The target was killer suppression protein HigA: MDITFGTNRLEKLANDYRRCQKEMGQNRAMLYNKRLGDLRNAHTLEDVRHLPGHYHELTGDRKGQWACDLDQPYRLIFVPHQMPIPTDEDGKYIWLEITGVEVIEITDYHGK

The starting antibody Fv, numbered sequentially along each chain, was: VH: QITLKESGPTLVKPTQTLTLTCTFSGFSLSTSGTLLSWIRQPPGKALEWLASINSTDHKYYNPSLKSRLTVTKDTSKNQVVLTMTNMDPVDTATYYCARNPRSDDEYWGQGTLVTVSS VL: DIQMTQSPSSLSTSVGDRVTITCRASQDIDDYLAWYQQKPGKAPKLLIYDATSLKSGVASRFSGSGSGTDFTFTISSLQPEDVATYFCQQLFEAPWTFGQGTKLEIK

Folding the sequences together gives this model.
């Protein structure tokens, strides 16, 4: 899939592995790059459900967002990047038709 | 050619809600990697980032002001709207909308002065 | 929040002089720093991004250096049109904070 980045820092971390290791540590940097590689190689957003890393839709205040695991407790947050986002007749997103994502956040959901 | 223009009231009373519209041309918020920001500058003081919205409708807020701010977009009108509640005389500033850079791709509106007084 | 401390607050110097302005970040921000020029009644104009990179169309007399916490903005030979206020901004993490500015004047 096509990948865009919500911030300049997220993009720089994706394009410079030494910077990524310096700023977030070796393990998180390795996982960030692995997840980006898997997202890039996936054809559609639905296809990522079967990848290692617990790819899943978020709910509540983050409805429409997706997460996958980095090193605990960190997660990579991303969203569909396609305008308009394809919907079925009930207004639900059609993940099988979504071929681009935007990486928006690396976060610790545990709030610690 | 990329242009941005801020519009809205120039005078607001304390406690009122400010609504500002940024109207832009030469780009679309649906374009990958596009971030549109609201930044203010009190007279003679430093710039302060307020809020941003990206192409995927993800919103970023200055934590110190988050409870007072709402940013929304209307892609069909090429507009981004800032709403700021409970205005106070200390909120008197020039308000800018800007297309934030990914590298050297930055553009600013001319700004609009908003005065908050009785 | 990351604090940006800019020095000096104002500077008065002569045409042709070398100008140096500094910003210090309260934490390591790598190279996530921009420098802006602002003239009275106008929006800021980006000059330098990523601490050292000159924006397309900006005069070569402007430059930036540094990484981590200490950053320098330089005008190699001051011109009359360079009279303005100059700001740094960190772009490492939100809130993306600005320095308080340096007013540059000609003697």
């Amino acid at each position: 899939m096509d990948i865009t980045f919500g911030t300049n820092r997220l993009e720089k971390l994706a394009n410079d592995y030494r910077r990524c290791q310096k700023e977030m540590g070796q393990n998180r940097a390795m996982l960030y790059n692995k997840r980006l590689g898997d997202l890039r190689n996936a054809h559609t957003l639905e296809d990522v459900r079967h990848l290692p890393g617990h790819y899943h839709e978020l709910t509540g205040d983050r409805k429409g967002q997706w997460a996958c695991d980095l090193d605990q407790p960190y997660r990579l947050i991303f969203v569909p990047h396609q305008m308009p986002i394809p919907t079925d007749e009930d207004g639900k997103y059609i993940w099988l038709e979504i071929t681009g994502v935007e990486v928006i956040e690396i976060t610790d959901y545990h709030g610690k | 050619q990329i242009t941005l223009k801020e519009s809205g009231p120039t005078l607001v009373k304390p406690t009122q809600t400010l609504t500002l519209t940024c109207t832009f041309s030469g780009f679309s918020l649906s374009t990958s990697g596009t971030l549109l920001s609201w930044i203010r500058q009190p007279p003679g003081k430093a710039l302060e980032w307020l809020a941003s919205i990206n192409s995927t409708d993800h919103k970023y807020y200055n934590p110190s002001l988050k409870s007072r701010l709402t940013v929304t977009k209307d892609t069909s009108k090429n507009q981004v709207v800032l709403t700021m509640t409970n205005m106070d005389p200390v909120d008197t500033a020039t308000y800018y909308c800007a297309r934030n850079p990914r590298s050297d791709d930055e553009y600013w509106g001319q700004g609009t002065l908003v005065t908050v007084s009785s | 929040d990351i604090q940006m401390t800019q020095s000096p607050s104002s500077l008065s110097t002569s045409v042709g002089d070398r100008v140096t302005i500094t910003c210090r970040a309260s934490q390591d921000i790598d190279d996530y720093l921009a420098w802006y020029q602002q003239k009275p009644g106008k929006a800021p104009k980006l000059l330098i991004y990523d601490a050292t990179s000159l924006k397309s169309g900006v005069a070569s007399r402007f430059s930036g250096s540094g990484s981590g916490t200490d950053f320098t903005f330089t005008i190699s030979s001051l011109q009359p049109e360079d009279v303005a206020t100059y700001f740094c901004q960190q772009l490492f993490e939100a809130p993306w904070t600005f320095g308080q500015g340096t007013k540059l004047e000609i003697k």

All structures and effects on binding described here were computed rather than measured, and reflect how a structure prediction model judged the interface.

Trial 1 paired VH Y60F in CDR-H2 with VH R102L in CDR-H3, and ranked far lower than its parent, the starting design. VH Y60 had rested against target T7, and VH R102 had formed a salt bridge with target E11. The mutations removed a hydroxyl and a positive charge, but the variant could not be placed reliably on the target, so which removal mattered was unclear.

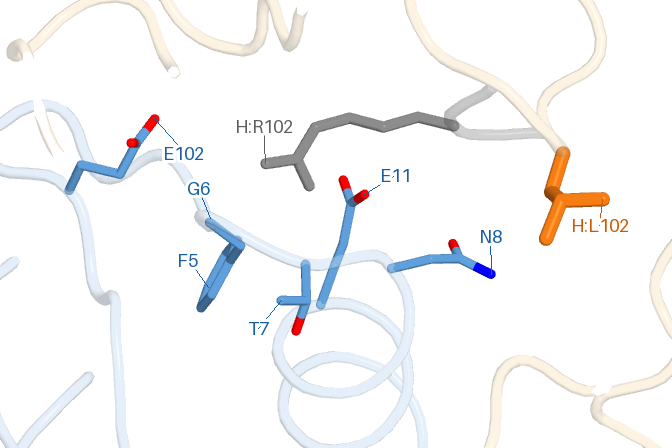
VH R102L is shown near target N8 and E11, with the old side chain in gray, the new one in orange and target residues in blue. Throughout, dashed lines are the polar contacts of just the one model drawn; the text counts only contacts that most of the models share.

Trial 2 combined VH Y60S with VH S103T in CDR-H3, for a large predicted loss. Serine kept a hydroxyl but lacked the ring that had reached target T7, while VH S103 had made no consistent contact. No dependable binding mode emerged. Losing the ring seemed the likelier cause, although the pairing could not establish that.

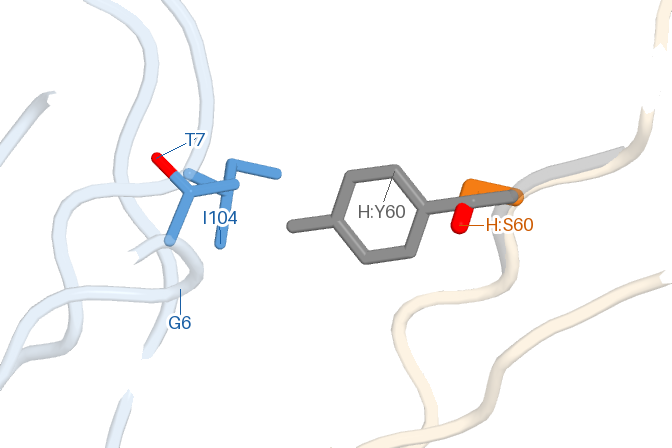
VH Y60S is shown beside target G6, T7 and I104.

Trial 3 introduced VH T56S in CDR-H2 and VL D30S in CDR-L1, and ranked higher. VH T56 had touched target V79, H81 and E102; the smaller serine kept just the contact with E102, including its hydrogen bond. VL D30 had formed a salt bridge with target R19 but sat near the like charge of E23, whereas serine hydrogen-bonded to E23. VH S32 and G33 also gained hydrogen bonds to the backbone of target F5.

Less crowding at VH 56 or less repulsion at VL 30 in this pose could have explained the gain. The variant carrying both mutations became the parent.

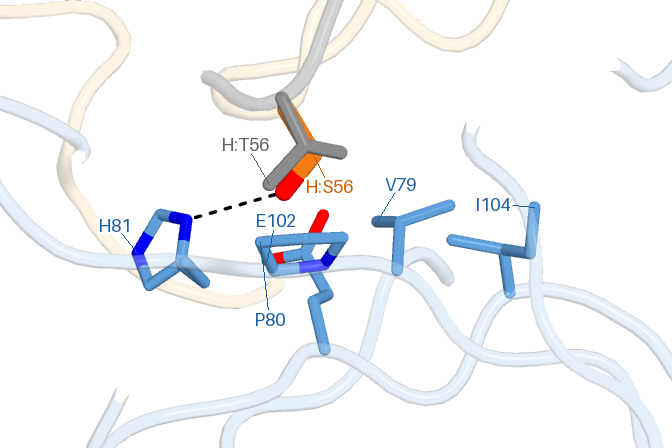
VH T56S is shown with target V79, H81 and E102.

In trial 4, VH G33F in CDR-H1 and VH S56L gave a predicted loss. Phenylalanine lay against target H81 and M83 but lost glycine's backbone hydrogen bond with target F5. Leucine touched target H81 and gave up serine's bond to E102. The Fv also shifted, and VH Y60 left target T7. The added hydrophobic contact apparently did not repay what the bulkier side chains displaced.

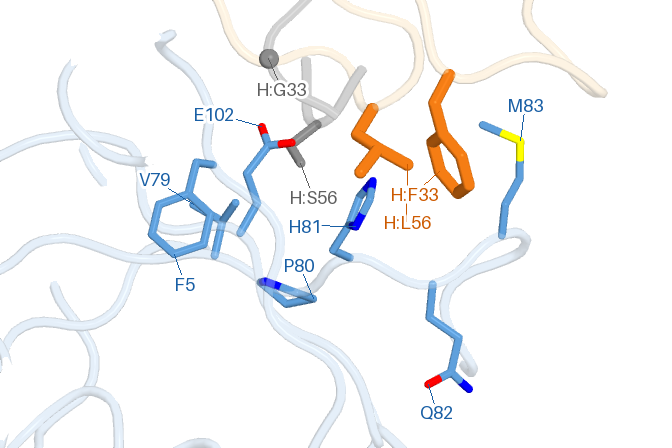
VH S56L and G33F are shown among target F5, H81, M83 and E102.

Trial 5 tested VL Y32R in CDR-L1 alone, and it ranked far below the parent. The tyrosine had packed against target R9 and E23 and hydrogen-bonded to R19 and E23. With arginine, the model found no convincing placement. A flexible cation probably suited this spot poorly, since it lacked the ring and would have faced the positive charges of target R9, K12 and R19.

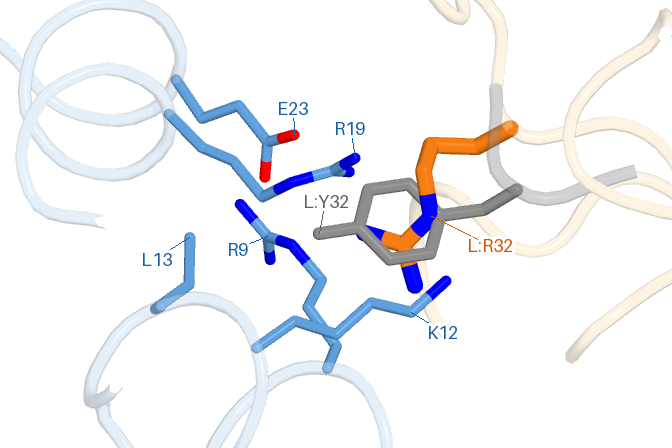
VL Y32R is shown with target R9, K12, R19 and E23.

Trial 6 tested VH L35R in CDR-H1 alone, and produced a large predicted gain. Leucine had only grazed target G6, whereas arginine hydrogen-bonded to the G6 backbone and to target N8. Nearby, VH N54 gained a bond to the same backbone, VH Y60 settled against G6, and the VH S56 backbone bonded to target H81, while the bonds to target F5 disappeared.

The benefit could have come from arginine's long reach and hydrogen-bond donors, from removing a greasy leucine beside a polar loop, or from both. VH R35 was carried forward in the new parent.

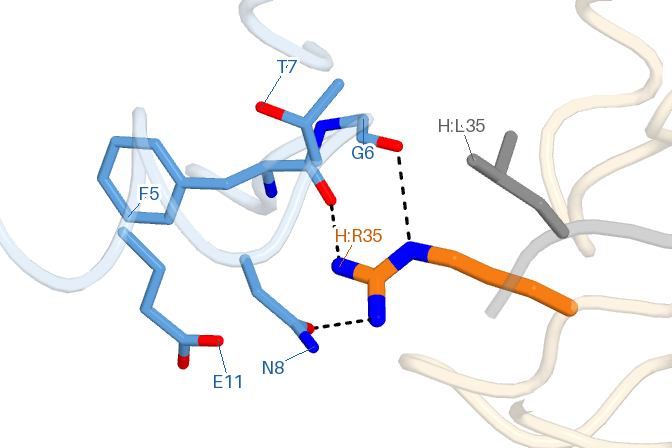
VH L35R is shown beside target G6, T7 and N8.

Trial 7 joined VH S55D in CDR-H2 to VL Y32W, and the result was a large predicted loss. VH S55 had hydrogen-bonded to target H81, and VL Y32 to target R19 and E23. Aspartate added a charge, and tryptophan added bulk while removing the hydroxyl. Either might have been disruptive, but the modelled complex was too uncertain to supply new contacts.

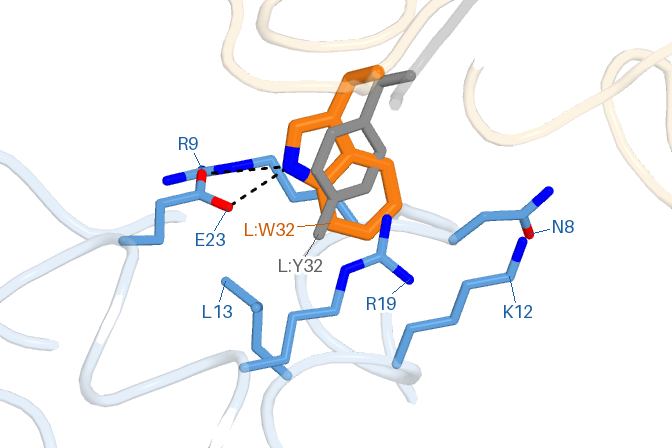
VL Y32W is shown among target R9, K12, R19 and E23.

With VH H58L in CDR-H2 and VL L91Q in CDR-L3, trial 8 ranked far lower. Leucine at VH 58 kept histidine's contact with target I104 and added V79, while glutamine at VL 91 lost a glancing contact with target R9. Elsewhere, VH N54 lost its hydrogen bond to target G6, and VH S56 lost those to target H81 and E102. This weakened CDR-H2 network may have outweighed the extra packing, though neither mutation could be singled out.

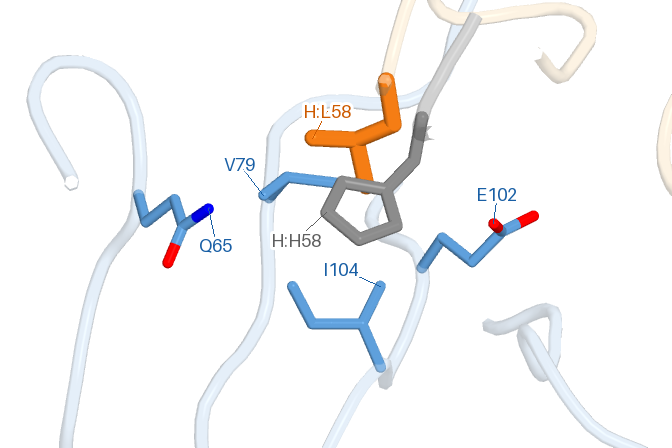
VH H58L is shown with target V79, E102 and I104.

Trial 9 made the single mutation VH S56V and ranked lower than the parent. Valine touched target V79, H81 and E102, but made neither serine's hydrogen bond to E102 nor its backbone bond to H81. The neighboring VH N54, S55 and Y60 lost hydrogen bonds too. The position appeared to favor a small hydroxyl-bearing residue over a branched hydrophobic one, even when the latter touched more of the target.

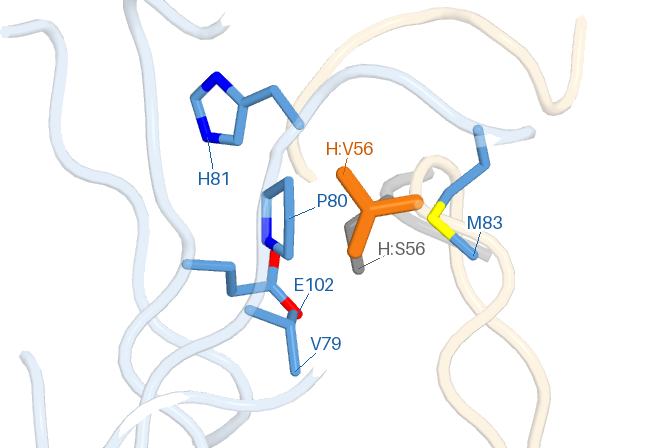
VH S56V is shown beside target V79, H81 and E102.

Trial 10 combined VH R35A with VH H58Y and ranked about level with the parent, which was retained. Alanine lost arginine's bonds to target G6 and N8, while tyrosine leaned on target I104 as histidine had. These contacts did not explain the tie. Tyrosine may have offset a loss, or much of the earlier benefit at VH 35 may have come from removing leucine.

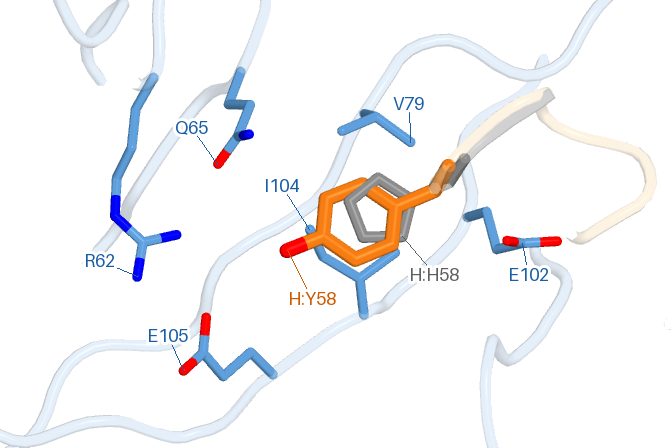
VH H58Y is shown with target Q65, V79 and I104.

In trial 11, VH S56V came with VL F92Y in CDR-L3, and the predicted loss was large. Valine again gave up the hydrogen bonds to target H81 and E102. Tyrosine preserved phenylalanine's packing against target R9 and added a hydrogen bond to it. Because valine alone had cost less, VL F92Y seemed to add harm in this background, for reasons its own contacts did not reveal.

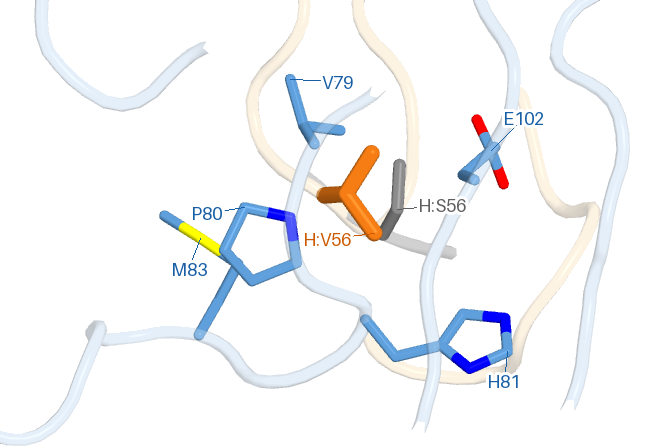
VH S56V is shown near target H81, M83 and E102.

Trial 12 made VL D31E in CDR-L1 and VL D50W in CDR-L2, and ranked far lower. Glutamate maintained the salt bridge from VL 31 to target R19. Tryptophan lay against target K12 but could not replace the salt bridge that VL D50 had made there, and hydrogen bonds from VH N54, S55 and S56 also vanished. Leaving the lysine without that acidic partner was a plausible cost, though it was not tested separately.

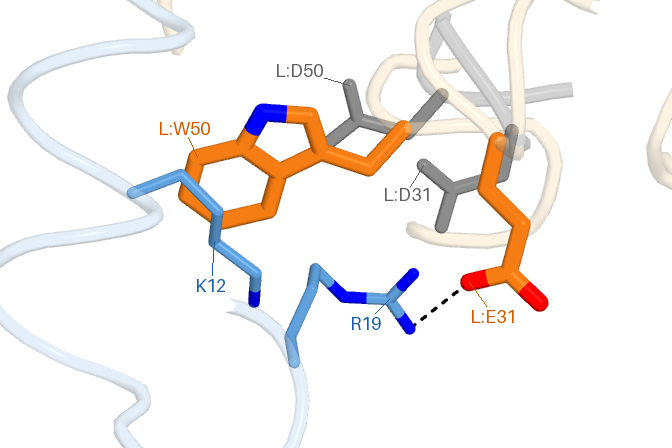
VL D31E and D50W are shown with target K12 and R19.

Trial 13, carrying VH S55A and VH H58Y, left predicted binding essentially unchanged. Alanine lost serine's hydrogen bond to target H81 and only brushed H81 and M83. Tyrosine covered target V79 as well as I104. Either both mutations were tolerated or their effects cancelled, and neither was carried forward.

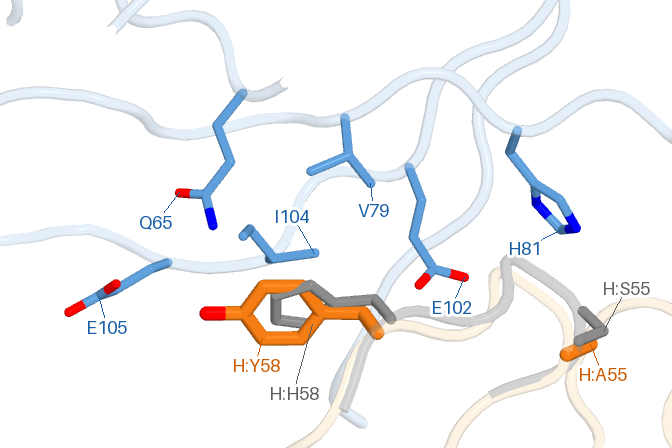
VH H58Y and S55A are shown with target V79, H81 and I104.

Trial 14 paired VH S56D with VH Y60L and brought a large predicted loss. In the parent, VH S56 had hydrogen-bonded to target E102, while VH Y60 had lain against target G6 and T7 and bonded to the I104 backbone. The variant had no trustworthy placement. Repulsion between aspartate and target E102 was one reasonable explanation, and loss of the tyrosine's ring and hydroxyl was another.

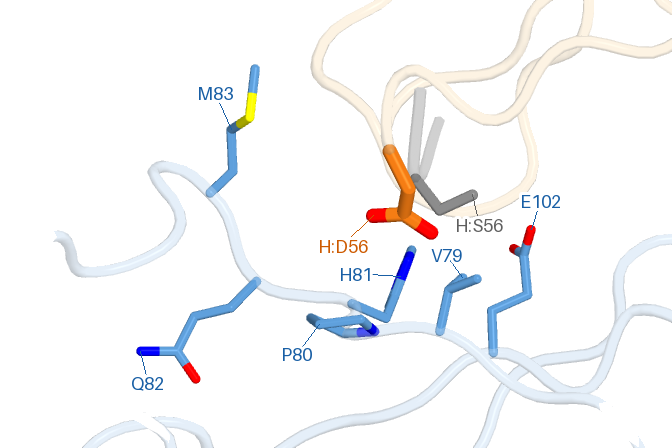
VH S56D is shown beside target V79, H81 and E102.

Trial 15 paired VH P101R in CDR-H3 with VL S30D and brought a predicted gain. Neither proline nor arginine at VH 101 made a lasting target contact. At VL 30, serine's hydrogen bond to target E23 gave way to a salt bridge with K12, a different partner from the R19 that this aspartate had met in the starting design. VL D28 now engaged target R19 as VL D31 released it, and VH Y60 moved its hydrogen bond from the backbone of target I104 to that of G6.

The acidic CDR-L1 thus seemed better matched to the target's basic residues, but replacing proline might also have helped indirectly by altering CDR-H3. Both mutations passed into the new parent.

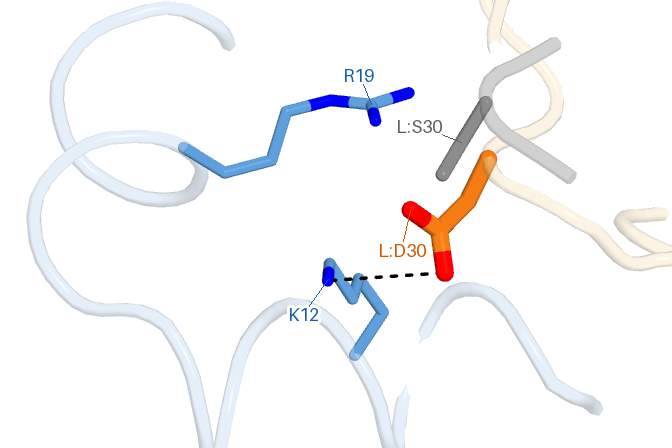
VL S30D is shown with target K12 and R19.

Trial 16 introduced VH Y60H and VL D30Y, and ranked far beneath that parent. Histidine lost the tyrosine's hold on target G6 and T7. At VL 30, tyrosine gave up the salt bridge with target K12 and rested against K22 and E23. The Fv shifted, and VL D28 parted from target R19. Both mutations removed interactions, so either could have driven the loss.

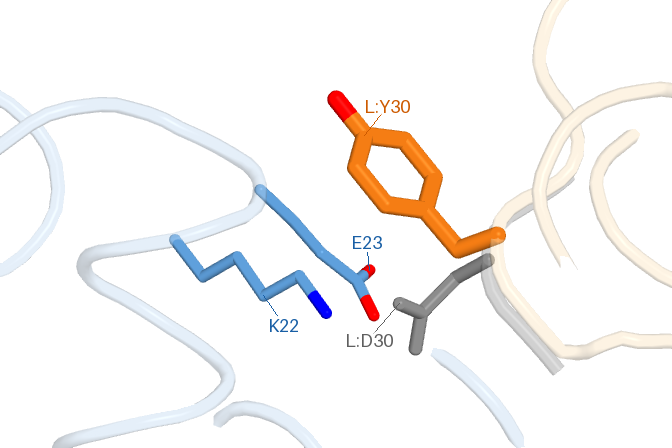
VL D30Y is shown beside target K22 and E23.

Trial 17 combined VH L36V in CDR-H1 with VH S55A, and the ranking hardly moved. Neither leucine nor valine at VH 36 engaged the target consistently, and alanine at VH 55 skimmed target M83 just as serine had. These modest changes apparently left the important contacts alone, and the parent was kept.

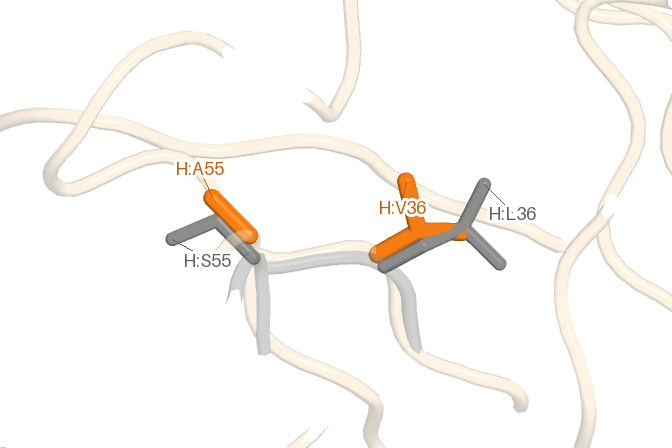
VH S55A and L36V are shown, with no target residue close enough to be drawn.

The best design overall came from trial 15 and ranked far higher than the start. It carried VH L35R, T56S and P101R, with VL 30 back at its starting aspartate: VH: QITLKESGPTLVKPTQTLTLTCTFSGFSLSTSGTRLSWIRQPPGKALEWLASINSSDHKYYNPSLKSRLTVTKDTSKNQVVLTMTNMDPVDTATYYCARNRRSDDEYWGQGTLVTVSS VL: DIQMTQSPSSLSTSVGDRVTITCRASQDIDDYLAWYQQKPGKAPKLLIYDATSLKSGVASRFSGSGSGTDFTFTISSLQPEDVATYFCQQLFEAPWTFGQGTKLEIK

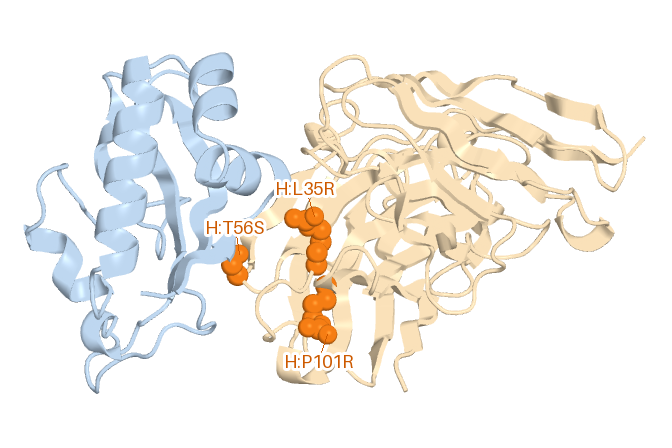
The whole final complex is shown with the target in pale blue, the binder in pale orange and the side chains that differ from the start as orange spheres.

Taken together, the predictions favored a binder whose VH met the target's G6 and T7 loop and the strand bearing E102 and I104. In the confidently modelled final interface, VH R35 and Y60 hydrogen-bonded to the target G6 backbone, VH N54 and S56 bonded to target E102, and VH H58 covered target I104. Arginine was strongly preferred to leucine at VH 35, although alanine held level when paired with VH H58Y. The other favored choices were a small, polar serine at VH 56, an aromatic ring at VH 58 and tyrosine at VH 60, while VH 55 tolerated alanine.

For VL, the predictions favored acidic side chains facing the target's basic helical residues: VL D28 with target R19, VL D30 with target K12, and VL E93 with target R9. Alongside these, VL Y32 and F92 supplied aromatic packing around target N8, and the backbones of VL L91 and F92 hydrogen-bonded to it.

The clearest things to avoid were arginine at VL 32 and a hydrophobic residue at VH 56. Replacing VH Y60, VL D50 or VL F92 also accompanied large predicted losses, though always alongside another mutation. Added hydrophobic packing was generally disfavored when it came at the cost of the hydrogen bond to target E102 or a salt bridge to target K12.